# Arginine recognition on Hfq by a designed nanobody

An arginine sits in a loop of Hfq, a bacterial RNA-binding protein, with several more arginines nearby. Its side chain offers a partner three things: a positive charge, hydrogen bond donors, and a flat guanidinium group on a long aliphatic stem.

The Hfq target has this sequence: MPFKLQETFLNTARKQRIRVSIYLVNGIRLQGRIRSFDTYTILLDDGRNQTLVFKHAITTIIPSERIEFKFLGGGEEQQGAEAGTQTAEGEIDPNAL

The starting nanobody has this one: EVKLVESGGGLVQPGGSLRLSCAASGSNSNLDIMGWYRQTPGKQRDLVADITSGGGPYYGDSVKGRFTISRDNTKNTVYLQMNSLKPEDTAVYYCYGESPGDKRYWGQGTQVTVSS

Here is the predicted structure of the unmutated complex.
């Protein structure tokens, strides 16, 4: 039962306004900040355009800054506007890529 | 309600340097993100660099290592130090800002020309 690494990564990057590069299976790189995400998608915003990215099309997400996780292994905290995710500091929905 | 005013553009020889400044003014001019995009004729605006109020900078690939972004939160001002300028850096540079409510602001742009 690992903490939910994907959700924690995405939510931390979103909350901290960290720019990410998202690499797609077809080799295209998208850049921007994560505005929201749910089980299947990420809403990416590059200051000019919004792109809804389907997670199954993603190979790699590279943050522009090191992501630092709080309380690894001690608890899970999920904050933000992810659809289907509780805002209380309880259960975190897993997200598959 | 927020106004962005750029300064520091101009003509410079290849290998030269310029420093751009952009000051935010008006009600609620505290911006989460400030930075620059640039545009050449016939192309979309491309991100040059931006920086969060906490000081986390991000650079476009073509300028990384040559440009340095910084901000002074007390003056609501962002700076772009552009070193080792190349003809490919010639563009209109637009100041960009984003408030905590995700409202976006753009300046009117300042011309940077790198030409021998």
């Amino acid at each position: 039962m690992p903490f939910k690494l994907q959700e924690t990564f995405l939510n931390t990057a979103r909350k901290q306004r960290i720019r990410v590069s998202i690499y797609l299976v077809n080799g295209i790189r998208l850049q921007g900040r994560i505005r929201s995400f749910d089980t299947y998608t990420i809403l990416l915003d590059d200051g000019r355009n919004q792109t809804l990215v389907f997670k199954h099309a993603i190979t790699t997400i590279i943050p522009s800054e090191r992501i630092e996780f709080k309380f690894l292994g001690g608890g899970e905290e999920q904050q933000g506007a992810e659809a289907g995710t509780q805002t209380a500091e309880g259960e975190i929905d897993p997200n598959a890529l | 309600e927020v106004k962005l005013v750029e300064s520091g553009g101009g003509l410079v020889q290849p290998g030269g340097s310029l420093r751009l400044s952009c000051a935010a003014s008006g009600s609620n001019s505290n911006l989460d993100i400030m930075g620059w995009y640039r545009q050449t004729p016939g192309k979309q605006r491309d991100l040059v660099a931006d920086i969060t109020s906490g000081g986390g900078p991000y650079y476009g690939d073509s300028v990384k290592g040559r440009f340095t972004i910084s901000r002074d939160n007390t003056k609501n001002t962002v700076y772009l130090q552009m070193n080792s300028l190349k003809p490919e850096d010639t563009a209109v540079y637009y100041c960009y800002g984003e408030s905590p409510g995700d409202k976006r602001y753009w300046g009117q742009g300042t011309q940077v020309t790198v030409s021998s």

All structures and outcomes here come from a structure prediction model rather than measurement, and real binding may differ. Residues are numbered sequentially along each chain, not by an antibody scheme. Mutations always belong to the nanobody, and each variant is made from the best design so far.

## Y96V

Y96V, in CDR3, leaves predicted binding essentially unchanged, and the tyrosine stays. Neither the starting design nor this variant can be placed reliably on Hfq, so there are no contacts to compare.

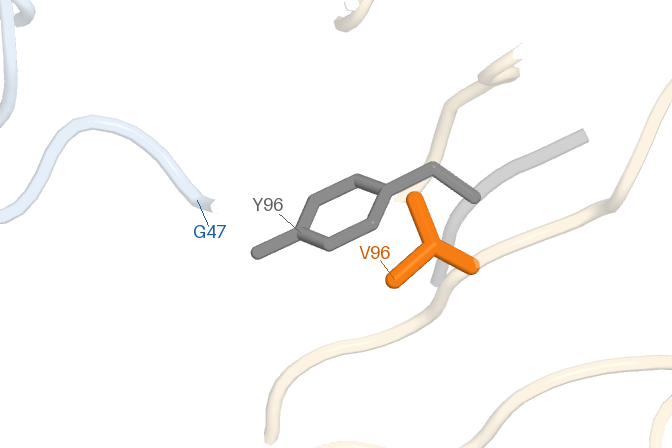
Y96V near Hfq G47, with the old side chain in gray, the new one in orange and target residues in blue. Throughout, dashed lines are the polar contacts of just the one model drawn; the description keeps to bonds found in a majority of the models.

## Y58R

The CDR2 mutation Y58R is predicted to bind worse and is dropped. Another positive charge may suit an arginine-rich target poorly, but the docking remains too uncertain to tell.

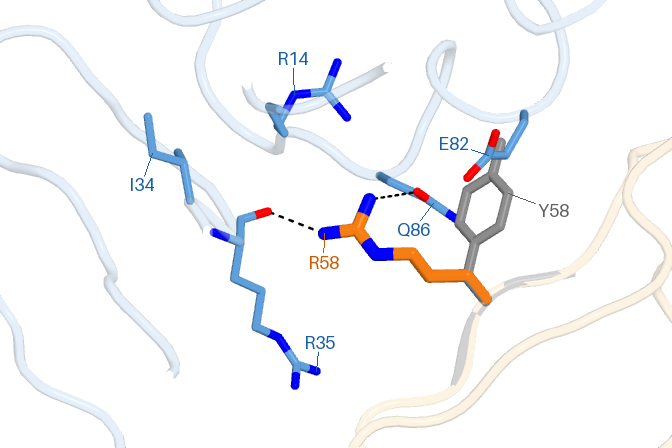
Y58R with Hfq R14, I34, R35, E82 and Q86, the old binder laid onto the new pose.

## E98S

E98S, in CDR3, gives a predicted loss, so the glutamate remains. An acid could plausibly complement the target's arginines, although neither version has a dependable binding mode.

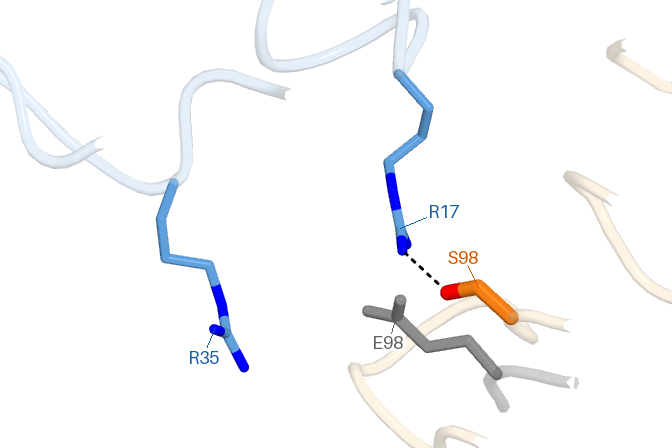
E98S beside Hfq R17 and R35.

## D32E, D102W and R104H

Together, D32E in CDR1 and D102W and R104H in CDR3 are predicted to stabilize the complex. A defined pose now emerges. The nanobody's W102 lies against Hfq R17, R33, I34, R35 and D45, its E32 rests on Hfq R17, and its H104 grazes Hfq D45 and G47.

An indole can cover arginine stems and form cation–π interactions, which makes W102 a likely anchor, though the mutations are not tested separately. All three are carried forward.

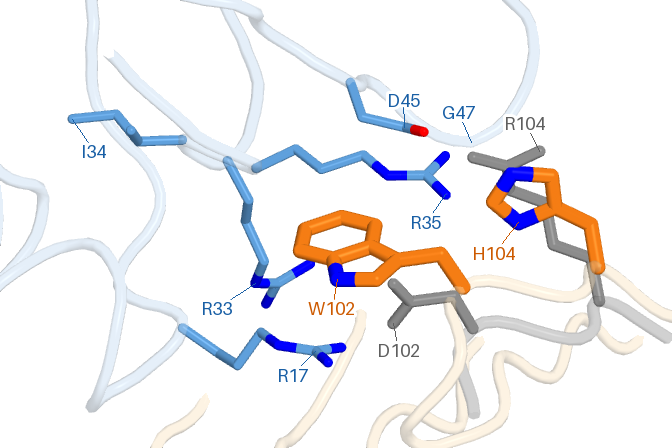
D102W and R104H among Hfq R17, R33, I34, R35, D45 and G47.

## I33Q and W102N

Combining I33Q in CDR1 with W102N brings a large predicted loss. Beforehand, the nanobody's I33 touches Hfq R33 and W102 covers the adjoining patch; afterward, no reliable pose remains. Polar amides probably replace these nonpolar surfaces poorly, and both are discarded.

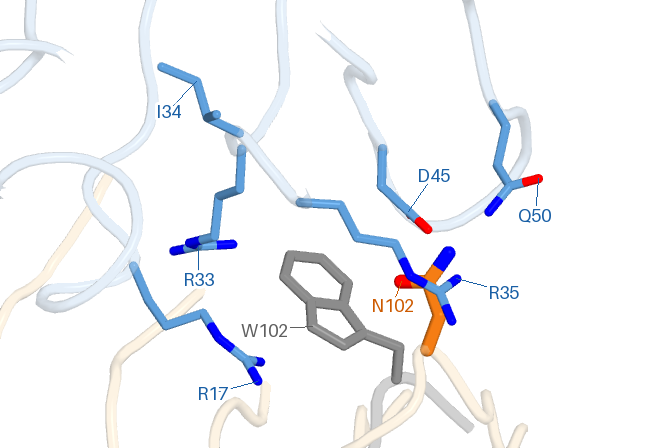
W102N laid onto the earlier design's pose, with Hfq R17, R33, I34, R35 and D45.

## E32Q, Y58S and W102K

The variant with E32Q, Y58S and W102K is predicted to bind far worse and is set aside. In the best design so far, Y58 lies against Hfq R19 and S64 and hydrogen bonds to Hfq Q31. The mutations remove two rings, neutralize an acid beside Hfq R17 and put a lysine among arginines. Any of these could explain why the docking becomes uncertain.

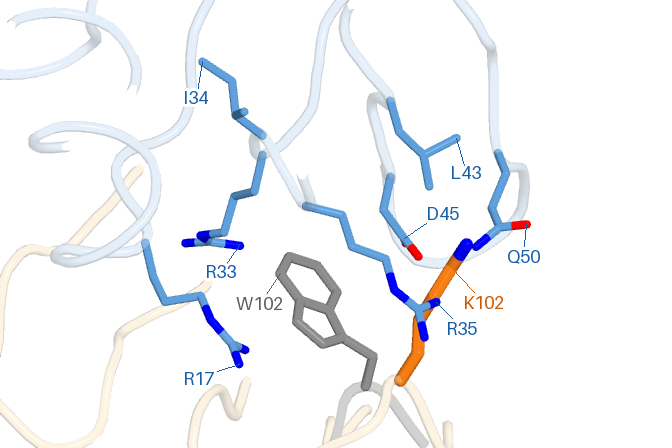
W102K laid onto the earlier design's pose, near Hfq R17, R33, R35 and D45.

## W102D and H104R

Restoring two starting residues with W102D and H104R is predicted to destabilize the complex, so neither is kept. Salt bridges actually multiply: the nanobody's D102 pairs with Hfq R17 and R35, R104 with Hfq D45, and E98 with Hfq R35. R104 also hydrogen bonds to the backbone of Hfq G47.

However, R104 sits near the like charge of Hfq R35, the indole's broad contact is gone, and the nanobody's Y96 and W106 lose their packing against Hfq G47 and R48. Exposed ion pairs, which compete with water, apparently do not repay these costs.

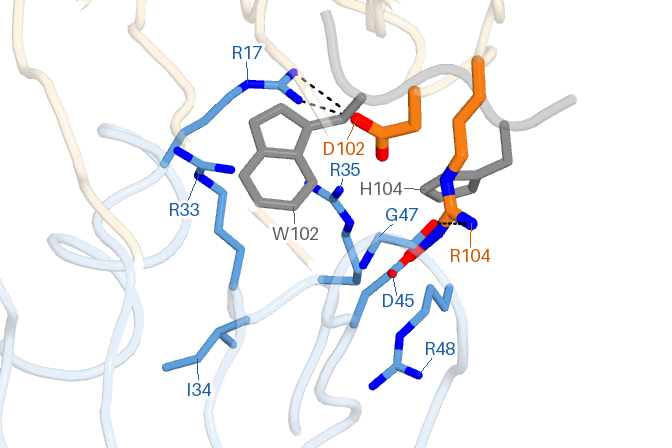
W102D and H104R with Hfq R17, R35, D45, G47 and R48.

## D50G and G56L

A large predicted loss follows from D50G and G56L in CDR2, and the pair is dropped. The nanobody's D50 ordinarily forms salt bridges with both R19 and R33 of Hfq, while G56 only brushes Hfq E65. The variant has no dependable pose. Losing the double bridge is the likelier cause, but leucine's bulk may contribute.

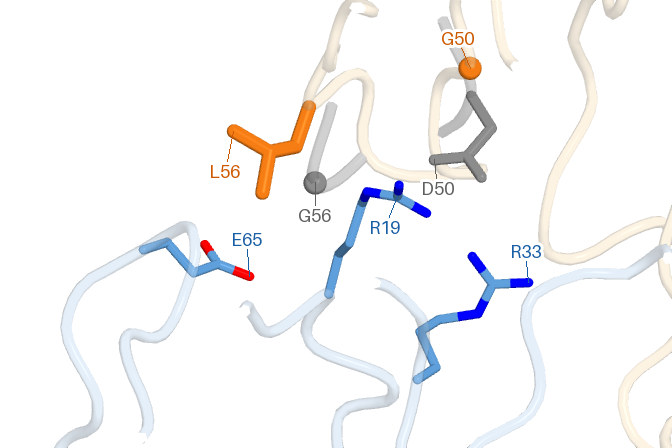
D50G and G56L near Hfq R19, R33 and E65.

## Y58Q

On its own, Y58Q is predicted to bind worse, and the tyrosine is retained. Glutamine could in principle still hydrogen bond to Hfq Q31, yet the pose becomes unreliable. This suggests that the ring's contact with Hfq R19 and S64 matters more than a polar tip.

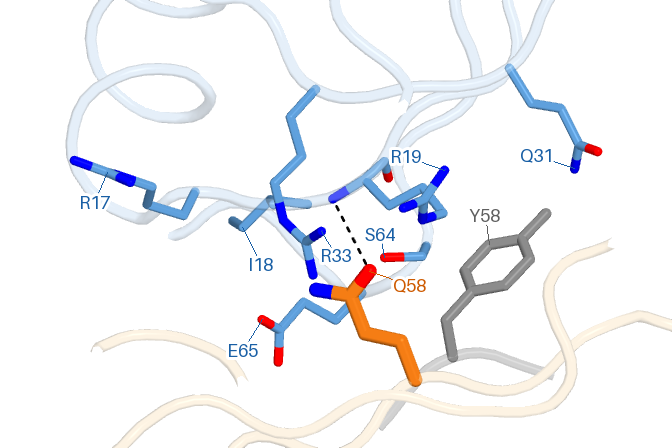
Y58Q with Hfq R19, Q31, S64 and neighboring residues.

## P100T

P100T, in CDR3, is predicted to be neutral and is not adopted. Both residues hydrogen bond to Hfq R17 through the backbone, which may explain the tolerance.

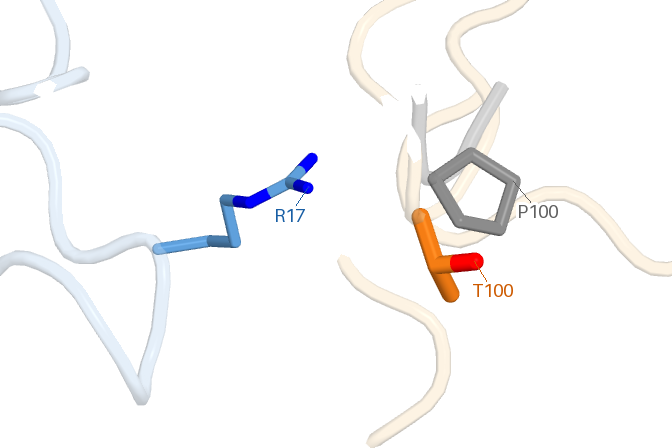
P100T beside Hfq R17.

## D50I, G56N and Y58N

D50I, G56N and Y58N are jointly predicted to destabilize the complex severely, and none is kept. CDR2 gives up both the acid that bridges Hfq R19 and R33 and the ring against Hfq R19, and no clear docking survives. The share due to G56N is unknown.

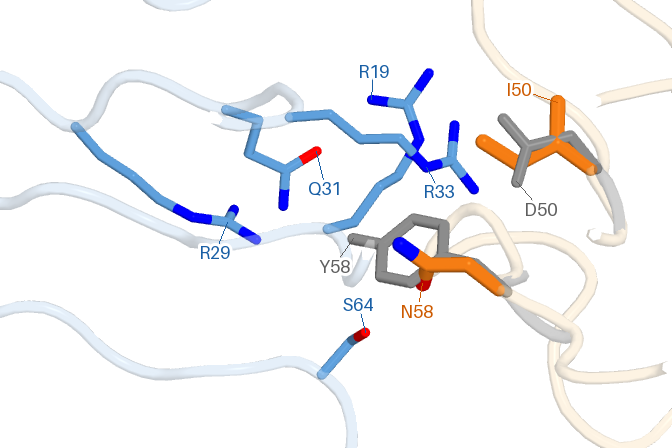
Y58N and D50I laid onto the earlier design's pose, with Hfq R19, Q31, R33 and S64.

## G54R

G54R, in CDR2, yields a predicted gain and joins the best design so far. Glycine makes no steady contact here, whereas arginine lies along Hfq Q16, hydrogen bonds to its backbone and forms a salt bridge with Hfq E65. Even a basic site seems to welcome a positive charge that reaches an acid.

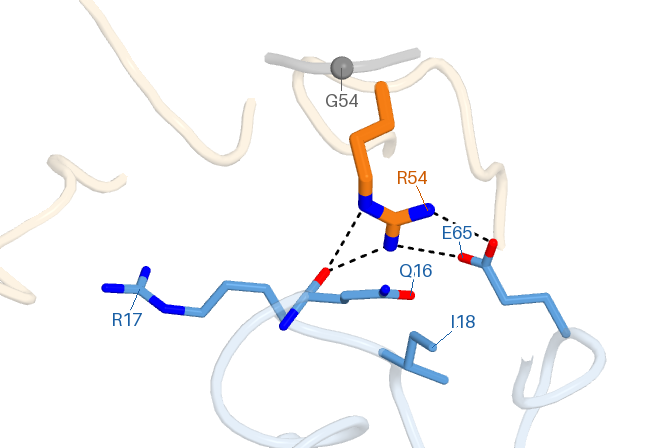
G54R with Hfq Q16, R17, I18 and E65.

## I33Y and G56H

With I33Y and G56H, the nanobody is predicted to bind worse, so both are left behind. H56 gains packing and a hydrogen bond with Hfq E65, while Y33 keeps isoleucine's contact with Hfq R33 but loses that with R17. Tyrosine may be too bulky here, though the contacts alone do not settle the cause.

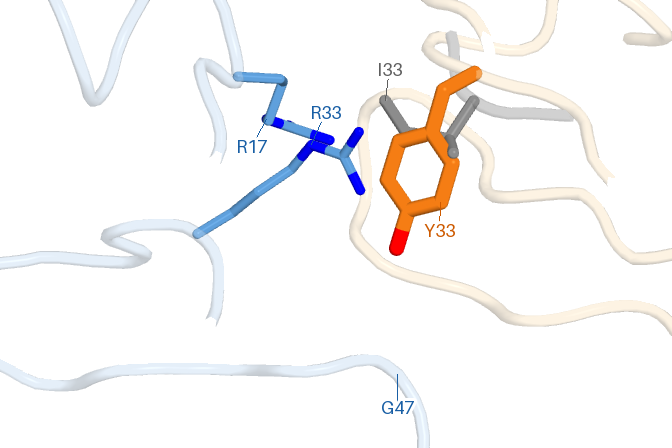
I33Y near Hfq R17, R33 and G47.

## P100A

Predicted binding holds steady with P100A, and proline stays. The backbone hydrogen bond to Hfq R17 persists, as it does with threonine, again suggesting that the side chain matters little.

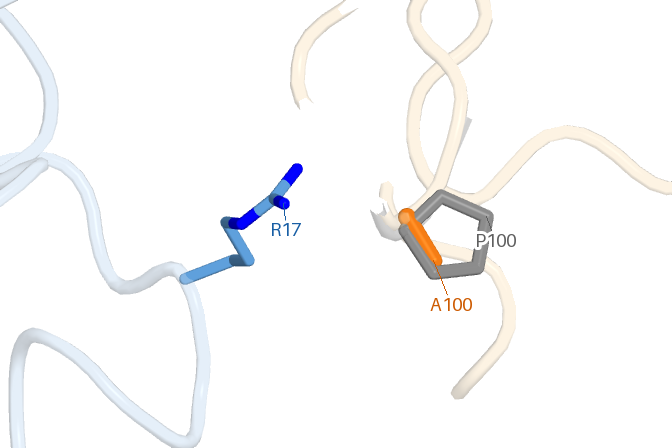
P100A beside Hfq R17.

## Y96H, E98Y and G101R

The CDR3 mutations Y96H, E98Y and G101R produce a large predicted loss and are rejected. H96 only skims Hfq G47, where tyrosine packs against it. Y98 exchanges a salt bridge with Hfq R17 for glancing contacts with Hfq R17 and R33. R101, like the glycine before it, makes only faint contacts, now with Hfq R35 and L97. Looser packing and a more positive loop are both plausible causes.

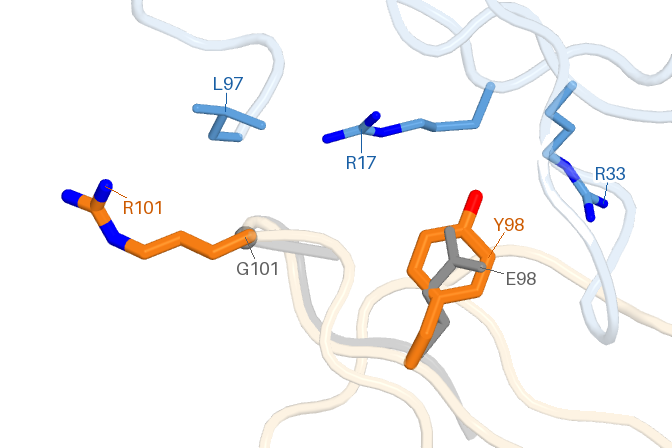
E98Y and G101R with Hfq R17, R33 and L97.

## I33V

I33V is predicted to bind better and is carried forward. Valine keeps the contact with Hfq R33 and gives up the one with R17, while the nanobody's Y58 gains packing against Hfq Q31. That R17 contact thus appears dispensable, and a smaller side chain may let the surfaces settle together.

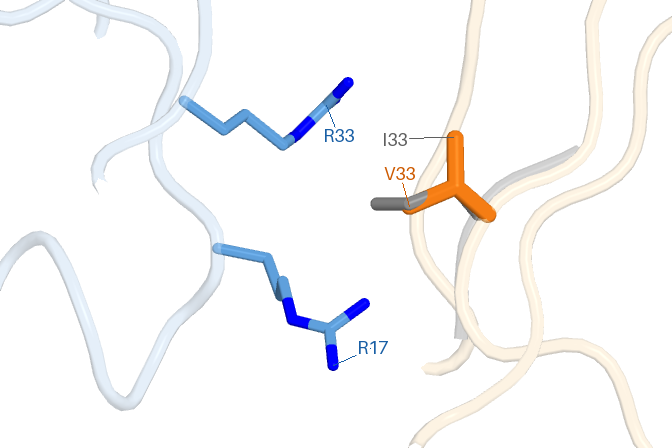
I33V with Hfq R17 and R33.

## G56V and Y58F

Pairing G56V with Y58F is predicted to stabilize the complex, and both are kept. V56 rests against Hfq E65, which glycine scarcely reaches. F58 loses the hydrogen bond to Hfq Q31 but still covers Hfq R19, Q31 and S64. Neither mutation can be credited alone, but the result fits a need for the ring rather than its hydroxyl.

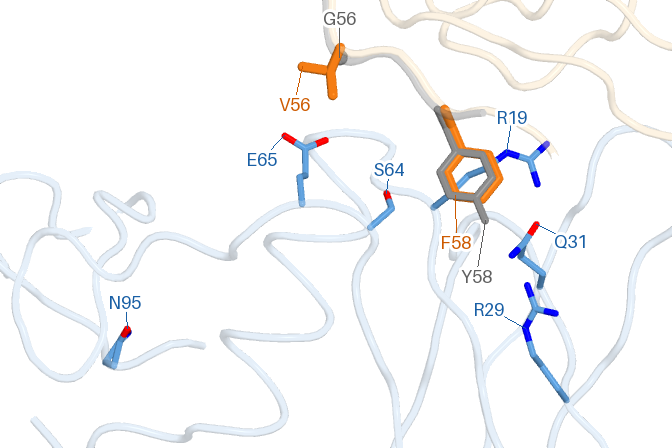
Y58F and G56V with Hfq R19, Q31, S64 and E65.

## What Hfq asks of a binder

The best design overall carries D32E, I33V, G54R, G56V, Y58F, D102W and R104H: EVKLVESGGGLVQPGGSLRLSCAASGSNSNLEVMGWYRQTPGKQRDLVADITSRGVPFYGDSVKGRFTISRDNTKNTVYLQMNSLKPEDTAVYYCYGESPGWKHYWGQGTQVTVSS

It is predicted to bind far better than the start, although the modelled interface is only moderately confident.

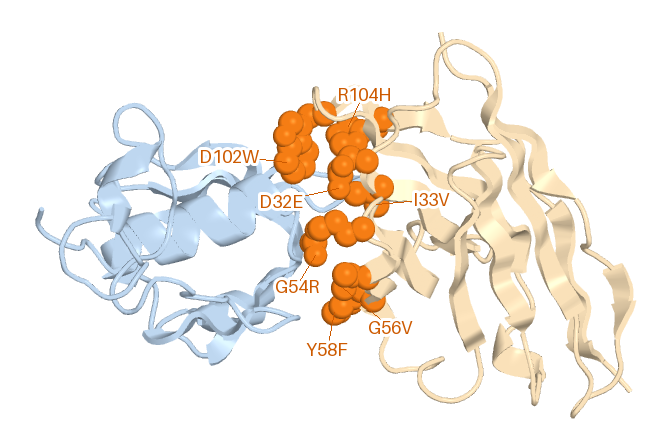
The whole final complex, with Hfq in pale blue, the nanobody in pale orange and side chains that differ from the start as orange spheres.

The predictions favor meeting Hfq's arginines with both rings and acids. The nanobody's W102 covers the patch around Hfq R17, R33 and R35, and an aromatic residue at 58 lies against Hfq R19. Among its acids, D50 bridges Hfq R19 and R33, and E98 pairs with Hfq R17. Framework residues Y37, Q44, R45 and W106 engage Hfq R48, though no variant tests them.

Around this core, the predictions favor a compact aliphatic residue at nanobody position 33 and an arginine at 54 that reaches Hfq E65. Valine is accommodated at 56, and position 100 tolerates threonine or alanine. They disfavor variants that trade the rings for polar or charged side chains, even when new salt bridges form, and those that remove the paired acids or point positive charge toward the target's arginines.